# Fitting a minibinder around a tryptophan

Let's begin with a tryptophan. It sat on a strand of our target, a chalcone isomerase domain-containing protein from Gammaproteobacteria, at the end of a hydrophobic run of tyrosine, leucine and phenylalanine. Facing it was a helical minibinder of 79 residues. Nobody measured binding here: every structure and outcome came from computational prediction.

Here is the target: MYKWFCLCFLLISSTVLASPIRDLSKVGTGEMSYLFWTIYEAEYYSGQHAITGEPDKNRQALKIEYLKSIESKALIQATIEQWQHLNYDANDIEQWAASLENLWPNVEPGNTLTLLLEEDGRSEFYFNNELIGTIRSESFGTAFLSIWLSEKTSEPELRRQLLGLNR

And here is the starting binder: SIFAKALEKLKKLAKKNFPSPEEQKSAILELLEDMREENEDNDEERREEIERFIDAVSELVENGKMTISQLAFLLSILN

Modelled complex:
């Protein structure tokens, strides 16, 4: 009786959601570190041209796996500061940050938060491979990805890693 | 935790009016020294880890290379 109960519990706890970005190609992988601690690992994904096999940026994804517990308010504040660093308009930043309020959860080590930028310009957020919200503003997804991918990023080495430019 | 206590103290410092940036810096450095004293109760591995944190952050604060916002973020994620 106890062994059957434990087995059923273990089977339930081992359920894993399929990746929402499994059909995209990984472009690069990098780490975000501060002082002596790695805060998260990130992976950048894009589609491929059906004819050439070259990267196709019609669909893009950024998957972040956290290695530290971070409150959603802190994640949003950090995002606002990165958009300010990139000199985005304050009214745009306010609207984009409002879209993240009540969308983003607190994160724990091992949690993933993934942005999928779709061909029609909408952004989908996945938490541990489960869709948690959609942002339809066509400017949001590009602005969010620019935090990591812009030449003006605050983290140029992470950008190189995500773009596959490691040498 | 030691980081949570430090974060609460830092939030209080951020609300105070200081006569000069140097007095604010001194208050932050004193906060970091309070962390060092509290850290004496940890085991050696944990104590050494937190000592390295305090040393690195104190140097950045001393040299004006860390804002209160950056320090608050760091304390919140190490909690």

That tryptophan was target Trp37. From binder helix 3, Glu49 hydrogen-bonded to it, Phe53 lay against it and Leu35, Arg52 met Phe36, and Ala56 met Leu35 and Phe36. From binder helix 4, Leu78 also reached Trp37, Leu74 met Tyr34, and Ile77 met Ile39 and Ile70. Along a target helix, binder Phe73 covered Ala74, and binder Ser69 hydrogen-bonded to Glu81.

In each round, a script made substitutions in the best binder so far, which I'll call the template.

## The ridge from Tyr34 to Trp37

Round 1 combined A56R, L74F and L78Y, and predicted affinity decreased. The original side chains had lined the target's ridge from Tyr34 to Trp37, and with their replacements the model could not place the binder reliably. Each new residue was larger, so crowding is plausible, though we can't assign it to one position.

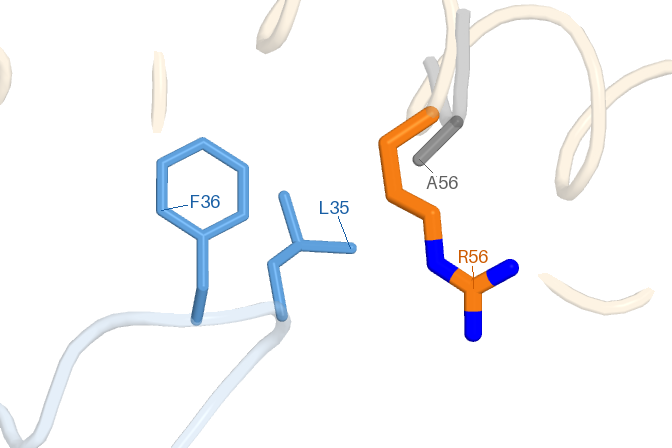
A56R is shown beside target Leu35 and Phe36, with the old side chain gray, the new one orange and target residues blue. These views use one predicted model apiece and draw its polar contacts as dashes; a bond that most other predictions lack is treated as absent in the text.

In round 2, V57I, M66Q and F73Y were disfavored by the calculation. Binder Val57 had grazed target Leu35, Met66 had sat in a loop without lasting contact, and Phe73 had covered target Ala74. The variant's position was too uncertain to tell us what the new side chains did.

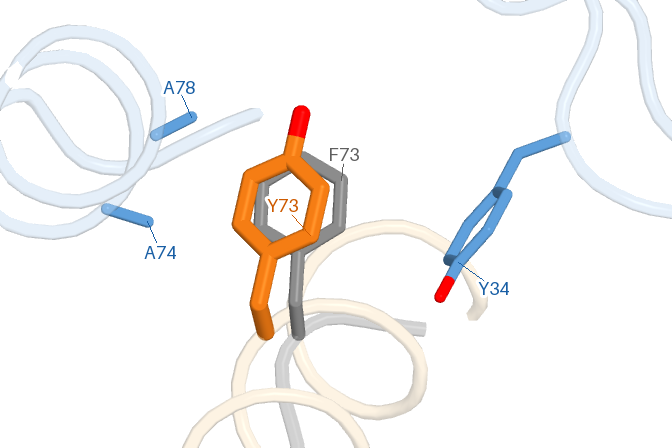
F73Y is shown with target Tyr34, Ala74 and Ala78.

Round 3 tried L60I alone, and computed binding stayed about level. Leucine and isoleucine both only brushed target Leu35 from helix 3, so moving the branch probably mattered little. The starting design remained the template.

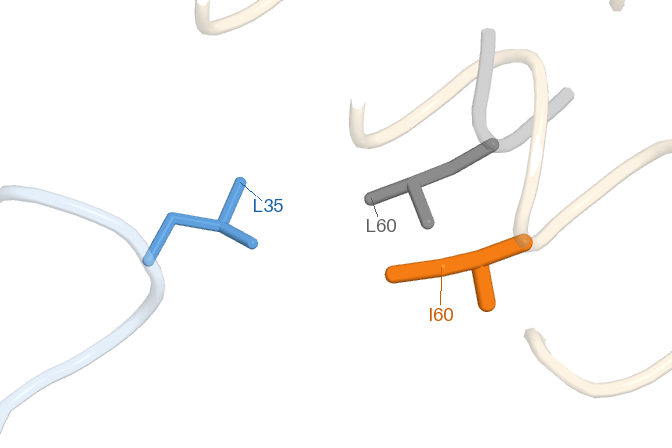
L60I appears beside target Leu35.

Round 4 brought I2V, E51D and A56E, and predicted affinity increased. Binder positions 2 and 51 made no persistent target contact, before or after. Glu56 kept alanine's contact with target Leu35 but not with Phe36.

Now notice what happened elsewhere. Binder Phe3, on helix 1, came against Trp37, and binder Phe53 extended its reach to Tyr34. Binder Glu49 lost its hydrogen bond to Trp37, but stayed against that ring and added Phe36. This suggests that the binder settled differently along the ridge, although no single substitution can take the credit. All three entered the template.

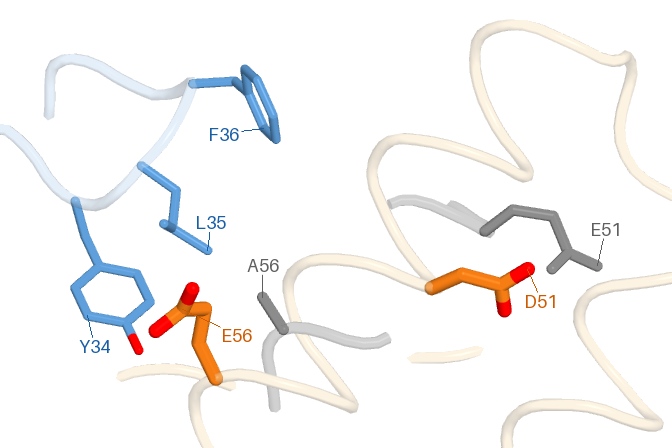
A56E and E51D are shown with target Tyr34, Leu35 and Phe36.

With R46Y, F53E, V57A and L78R in round 5, computed binding went down sharply. In the template, Phe53 had spanned target Tyr34, Leu35 and Trp37, and Val57 had rested on Tyr34. Binder Leu78 had leaned on Trp37, which Arg46 only skimmed. No trustworthy complex emerged for the variant. A likely reason is that charges replaced hydrophobic side chains against a greasy surface, which offers little to repay a charge for shedding its water.

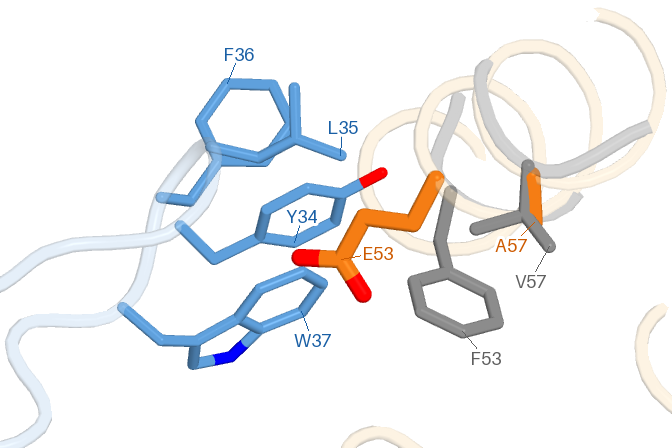
F53E and V57A, with the variant laid onto the earlier design's pose, are shown near target Tyr34, Leu35, Phe36 and Trp37.

Round 6, with E49Q, E56I, F73Y and L78I, underperformed badly in silico. Binder Gln49 held on to target Phe36 but let go of Trp37, and binder Val57 lost Tyr34. Yet the other new residues kept their predecessors' target partners: Leu35 for Ile56, Ala74 and Ala78 for Tyr73, and Trp37 for Ile78. Thinner coverage of the aromatic rings may have contributed, but these modest shifts don't fully explain so large a drop.

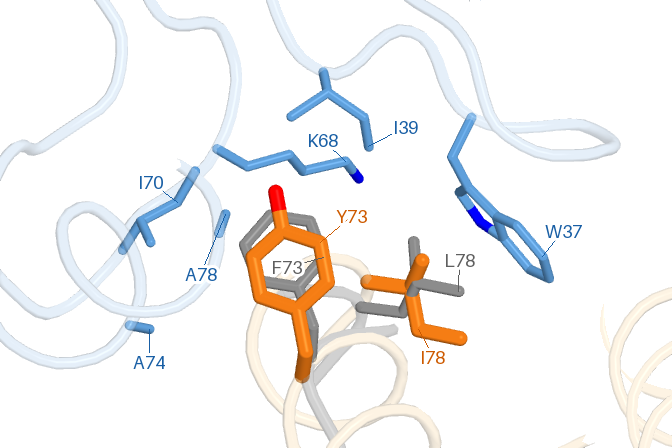
F73Y and L78I are shown among target residues including Trp37, Ala74 and Ala78.

## Helix 4 and the surface around Ile39 and Ile70

Round 7 introduced F3W, E56W and S76Y, a set computed to be unfavorable. Binder Trp3 still met target Trp37, and Trp56 reached Tyr34 as well as Leu35. Where binder Ser76 had lacked a regular partner, tyrosine lay against target Ile70, Glu71 and Ala74 and hydrogen-bonded to the Glu71 backbone. Binder Ile77 also picked up Tyr34.

So what was lost? Binder Phe53 came away from Tyr34 and Leu35, and Val57 from Tyr34. Perhaps the bulky newcomers made their contacts at the expense of a more valuable fit along helix 3.

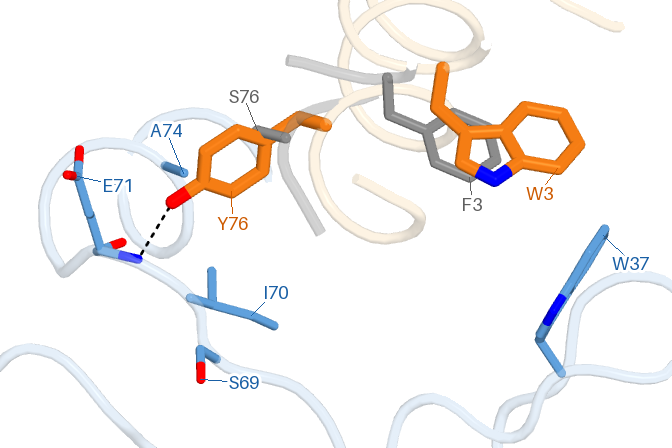
S76Y and F3W appear with target Trp37, Ile70, Glu71 and Ala74.

In round 8, F53V, V57L and S76F were strongly disfavored by the calculation. The ring of binder Phe53 had stretched across the ridge, with Val57 beside it on Tyr34, while Ser76 had been free. The model found no dependable placement for the variant. Valine is hydrophobic but may have been too short to replace that ring, though the other substitutions could also have mattered.

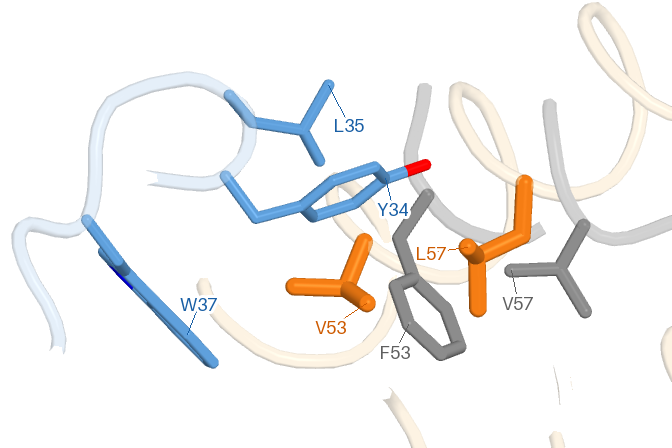
F53V and V57L are shown with target Tyr34, Leu35 and Trp37.

Round 9 made the single substitution I77V, and computed binding went up. Like isoleucine, valine nestled against target Ile39 and Ile70, and it also met Lys68. Here we can credit one change. Valine keeps the branched, hydrophobic character with one carbon fewer, which may have let helix 4 sit more snugly against the target's strand and loop. Val77 joined the template.

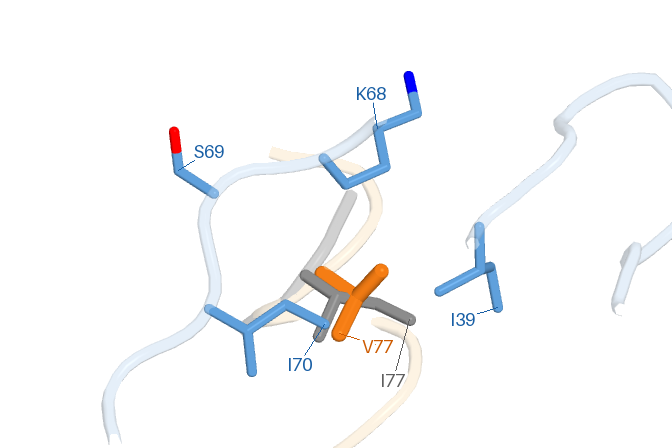
I77V is shown with target Ile39, Lys68, Ser69 and Ile70.

Round 10 made the single substitution L74F, and predicted affinity decreased. Leucine had rested on target Tyr34, and phenylalanine touched both Tyr34 and Ile39. The contacts alone don't explain the loss, but the larger, rigid ring may have fitted less comfortably. Round 1 had included the same substitution and gone the same way.

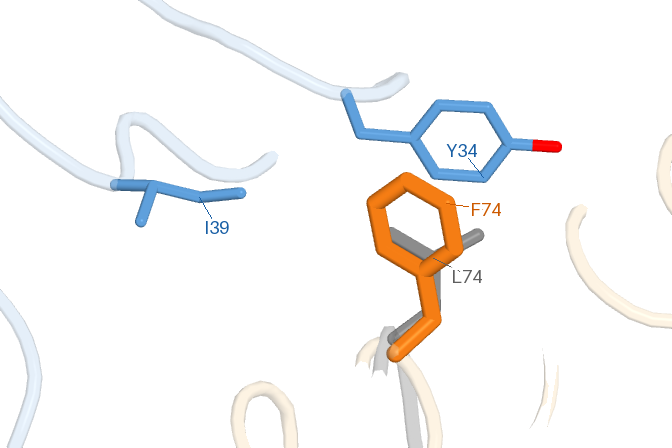
L74F appears beside target Tyr34 and Ile39.

## The Leu35–Phe36 loop and its surroundings

Round 11 combined R46I, E49W, E56S and F73M, and was computed to be highly unfavorable. On helix 3, binder Arg46 had skimmed target Trp37, Glu49 had lain along Phe36 and Trp37, and Glu56 had met Leu35. On helix 4, Phe73 had covered target Ala74 and Ala78. With both helices altered, the binder's placement became uncertain, and the causes can't be separated.

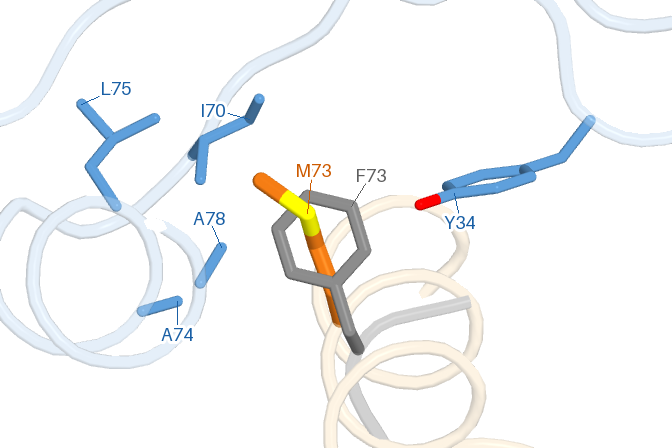
F73M is shown with target residues including Tyr34, Ile70, Ala74 and Ala78.

Round 12, with P19D, E22Q, L32I and R52V, outperformed the template in silico. Binder position 19, in a loop, and positions 22 and 32, in helix 2, had no stable target contact in either design. Arg52 had met only Phe36, whereas Val52 lay against Leu35 too. A compact hydrophobic side chain plausibly suited this oily loop better than a long charged one, though the other substitutions may have helped through the binder's fold. All four were carried forward.

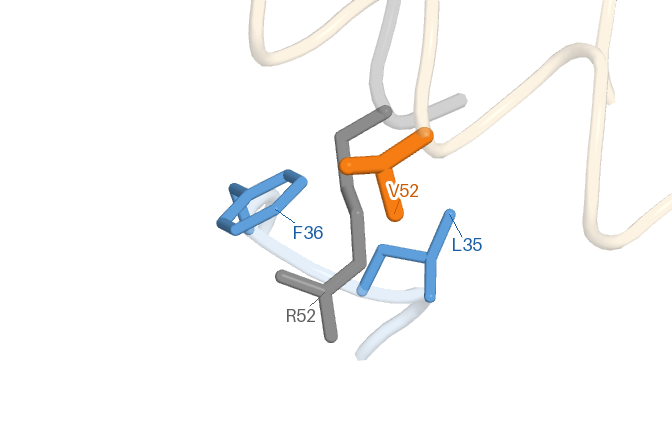
R52V is shown beside target Leu35 and Phe36.

In round 13 came I28V, V52R and M66L, and computed binding went down. Binder position 28 stayed off the interface, and Leu66 lost methionine's faint contact with target Tyr34. The restored Arg52 touched both Leu35 and Phe36, just as valine had, so reaching Leu35 wasn't the whole story. This round and the previous one were consistent with a preference for valine, but neither isolated it.

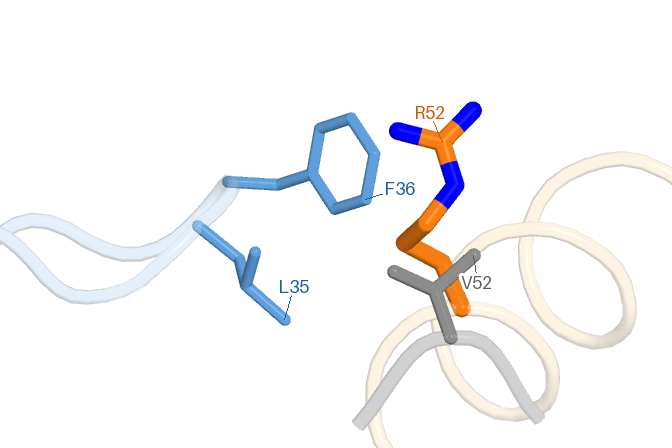
V52R appears with target Leu35 and Phe36.

## From Trp37 outward to the periphery

Round 14 tried L78W alone, and predicted affinity decreased steeply. Binder Leu78 had sat directly against target Trp37, and with tryptophan there the model could no longer settle on a binding arrangement. Aromatic rings can stack well, but they need room, and I would infer that this spot had too little.

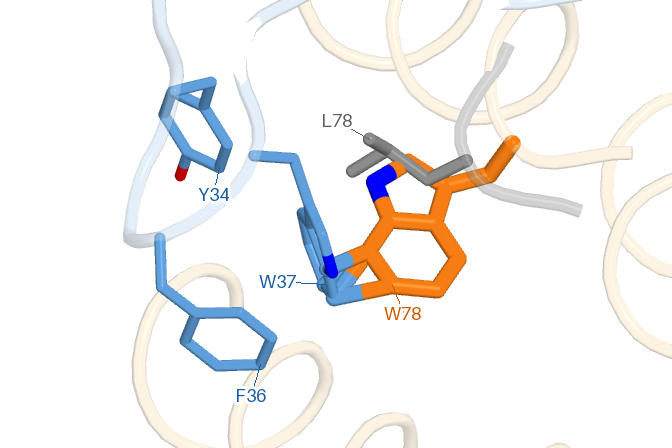
L78W is shown with target Tyr34, Phe36 and Trp37.

Round 15 tried E23A, which was computed to be essentially neutral. Neither glutamate nor alanine engaged the target from this helix 2 position, presumably why removing the charge made little difference. The template kept Glu23.

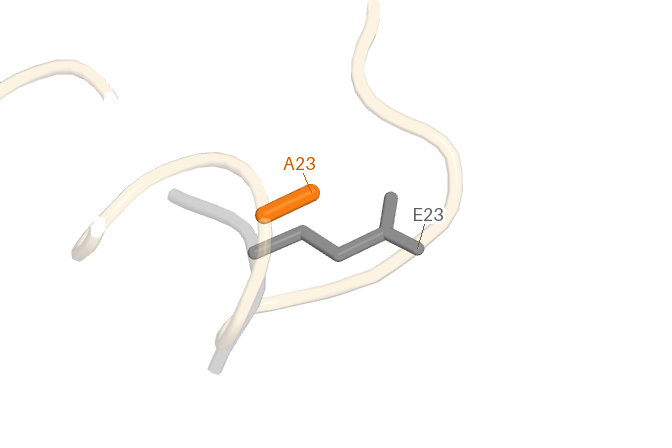
E23A is shown with no target residue close enough to be drawn.

In round 16, F53Y, S69N and F73V were heavily disfavored by the calculation. Binder Phe53 had spanned the ridge, Phe73 had covered target Ala74 and Ala78, and Ser69 by then only grazed target Gln77 and Glu81. The variant could not be positioned with any certainty. An added hydroxyl against the ridge, or the loss of a broad ring over the small alanines, could have been responsible.

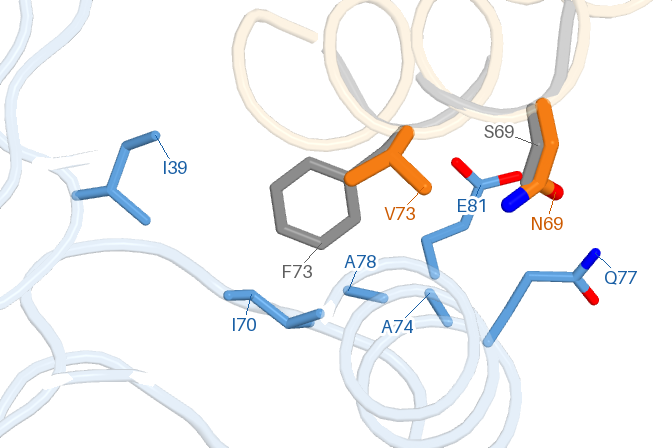
S69N and F73V, with the variant laid onto the earlier design's pose, are shown near target Ala74, Gln77, Ala78 and Glu81.

## The interface as a whole

The best design was the template from round 12, carrying I2V, P19D, E22Q, L32I, E51D, R52V, A56E and I77V. It far outperformed the starting binder in silico, and its interface was predicted with confidence.

Here is its sequence: SVFAKALEKLKKLAKKNFDSPQEQKSAILELIEDMREENEDNDEERREEIDVFIDEVSELVENGKMTISQLAFLLSVLN

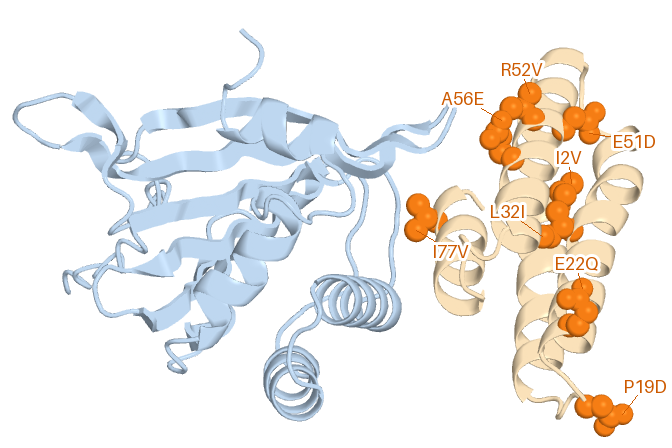
The whole final complex is shown with the target pale blue, the binder pale orange and the side chains that differ from the start as orange spheres.

So what did this target want? The predictions favored a close, largely hydrophobic fit along the ridge from Tyr34 to Trp37. Binder Phe53 lay at its center, with Phe3 and Leu78 against Trp37, and the aliphatic Val57 and Leu74 against Tyr34. Around the Leu35–Phe36 loop, the favored design placed a compact Val52 alongside Glu49 and Glu56, whose carbon stems can pack while their charges face water. Farther along, it laid the ring of Phe73 over target Ala74 and Ala78, and a small, branched Val77 against target Ile39, Lys68 and Ile70.

The firmest preferences came from single substitutions: valine over isoleucine at binder position 77, leucine over phenylalanine at 74, and leucine over tryptophan at 78. Every design that replaced Phe53 or Phe73 was also disfavored, including one with charges at 53 and 78, though other substitutions always came along. On this surface, then, the predictions favored keeping those two phenylalanines, keeping charge away from the center of the ridge, and avoiding extra bulk at 74, 77 and 78.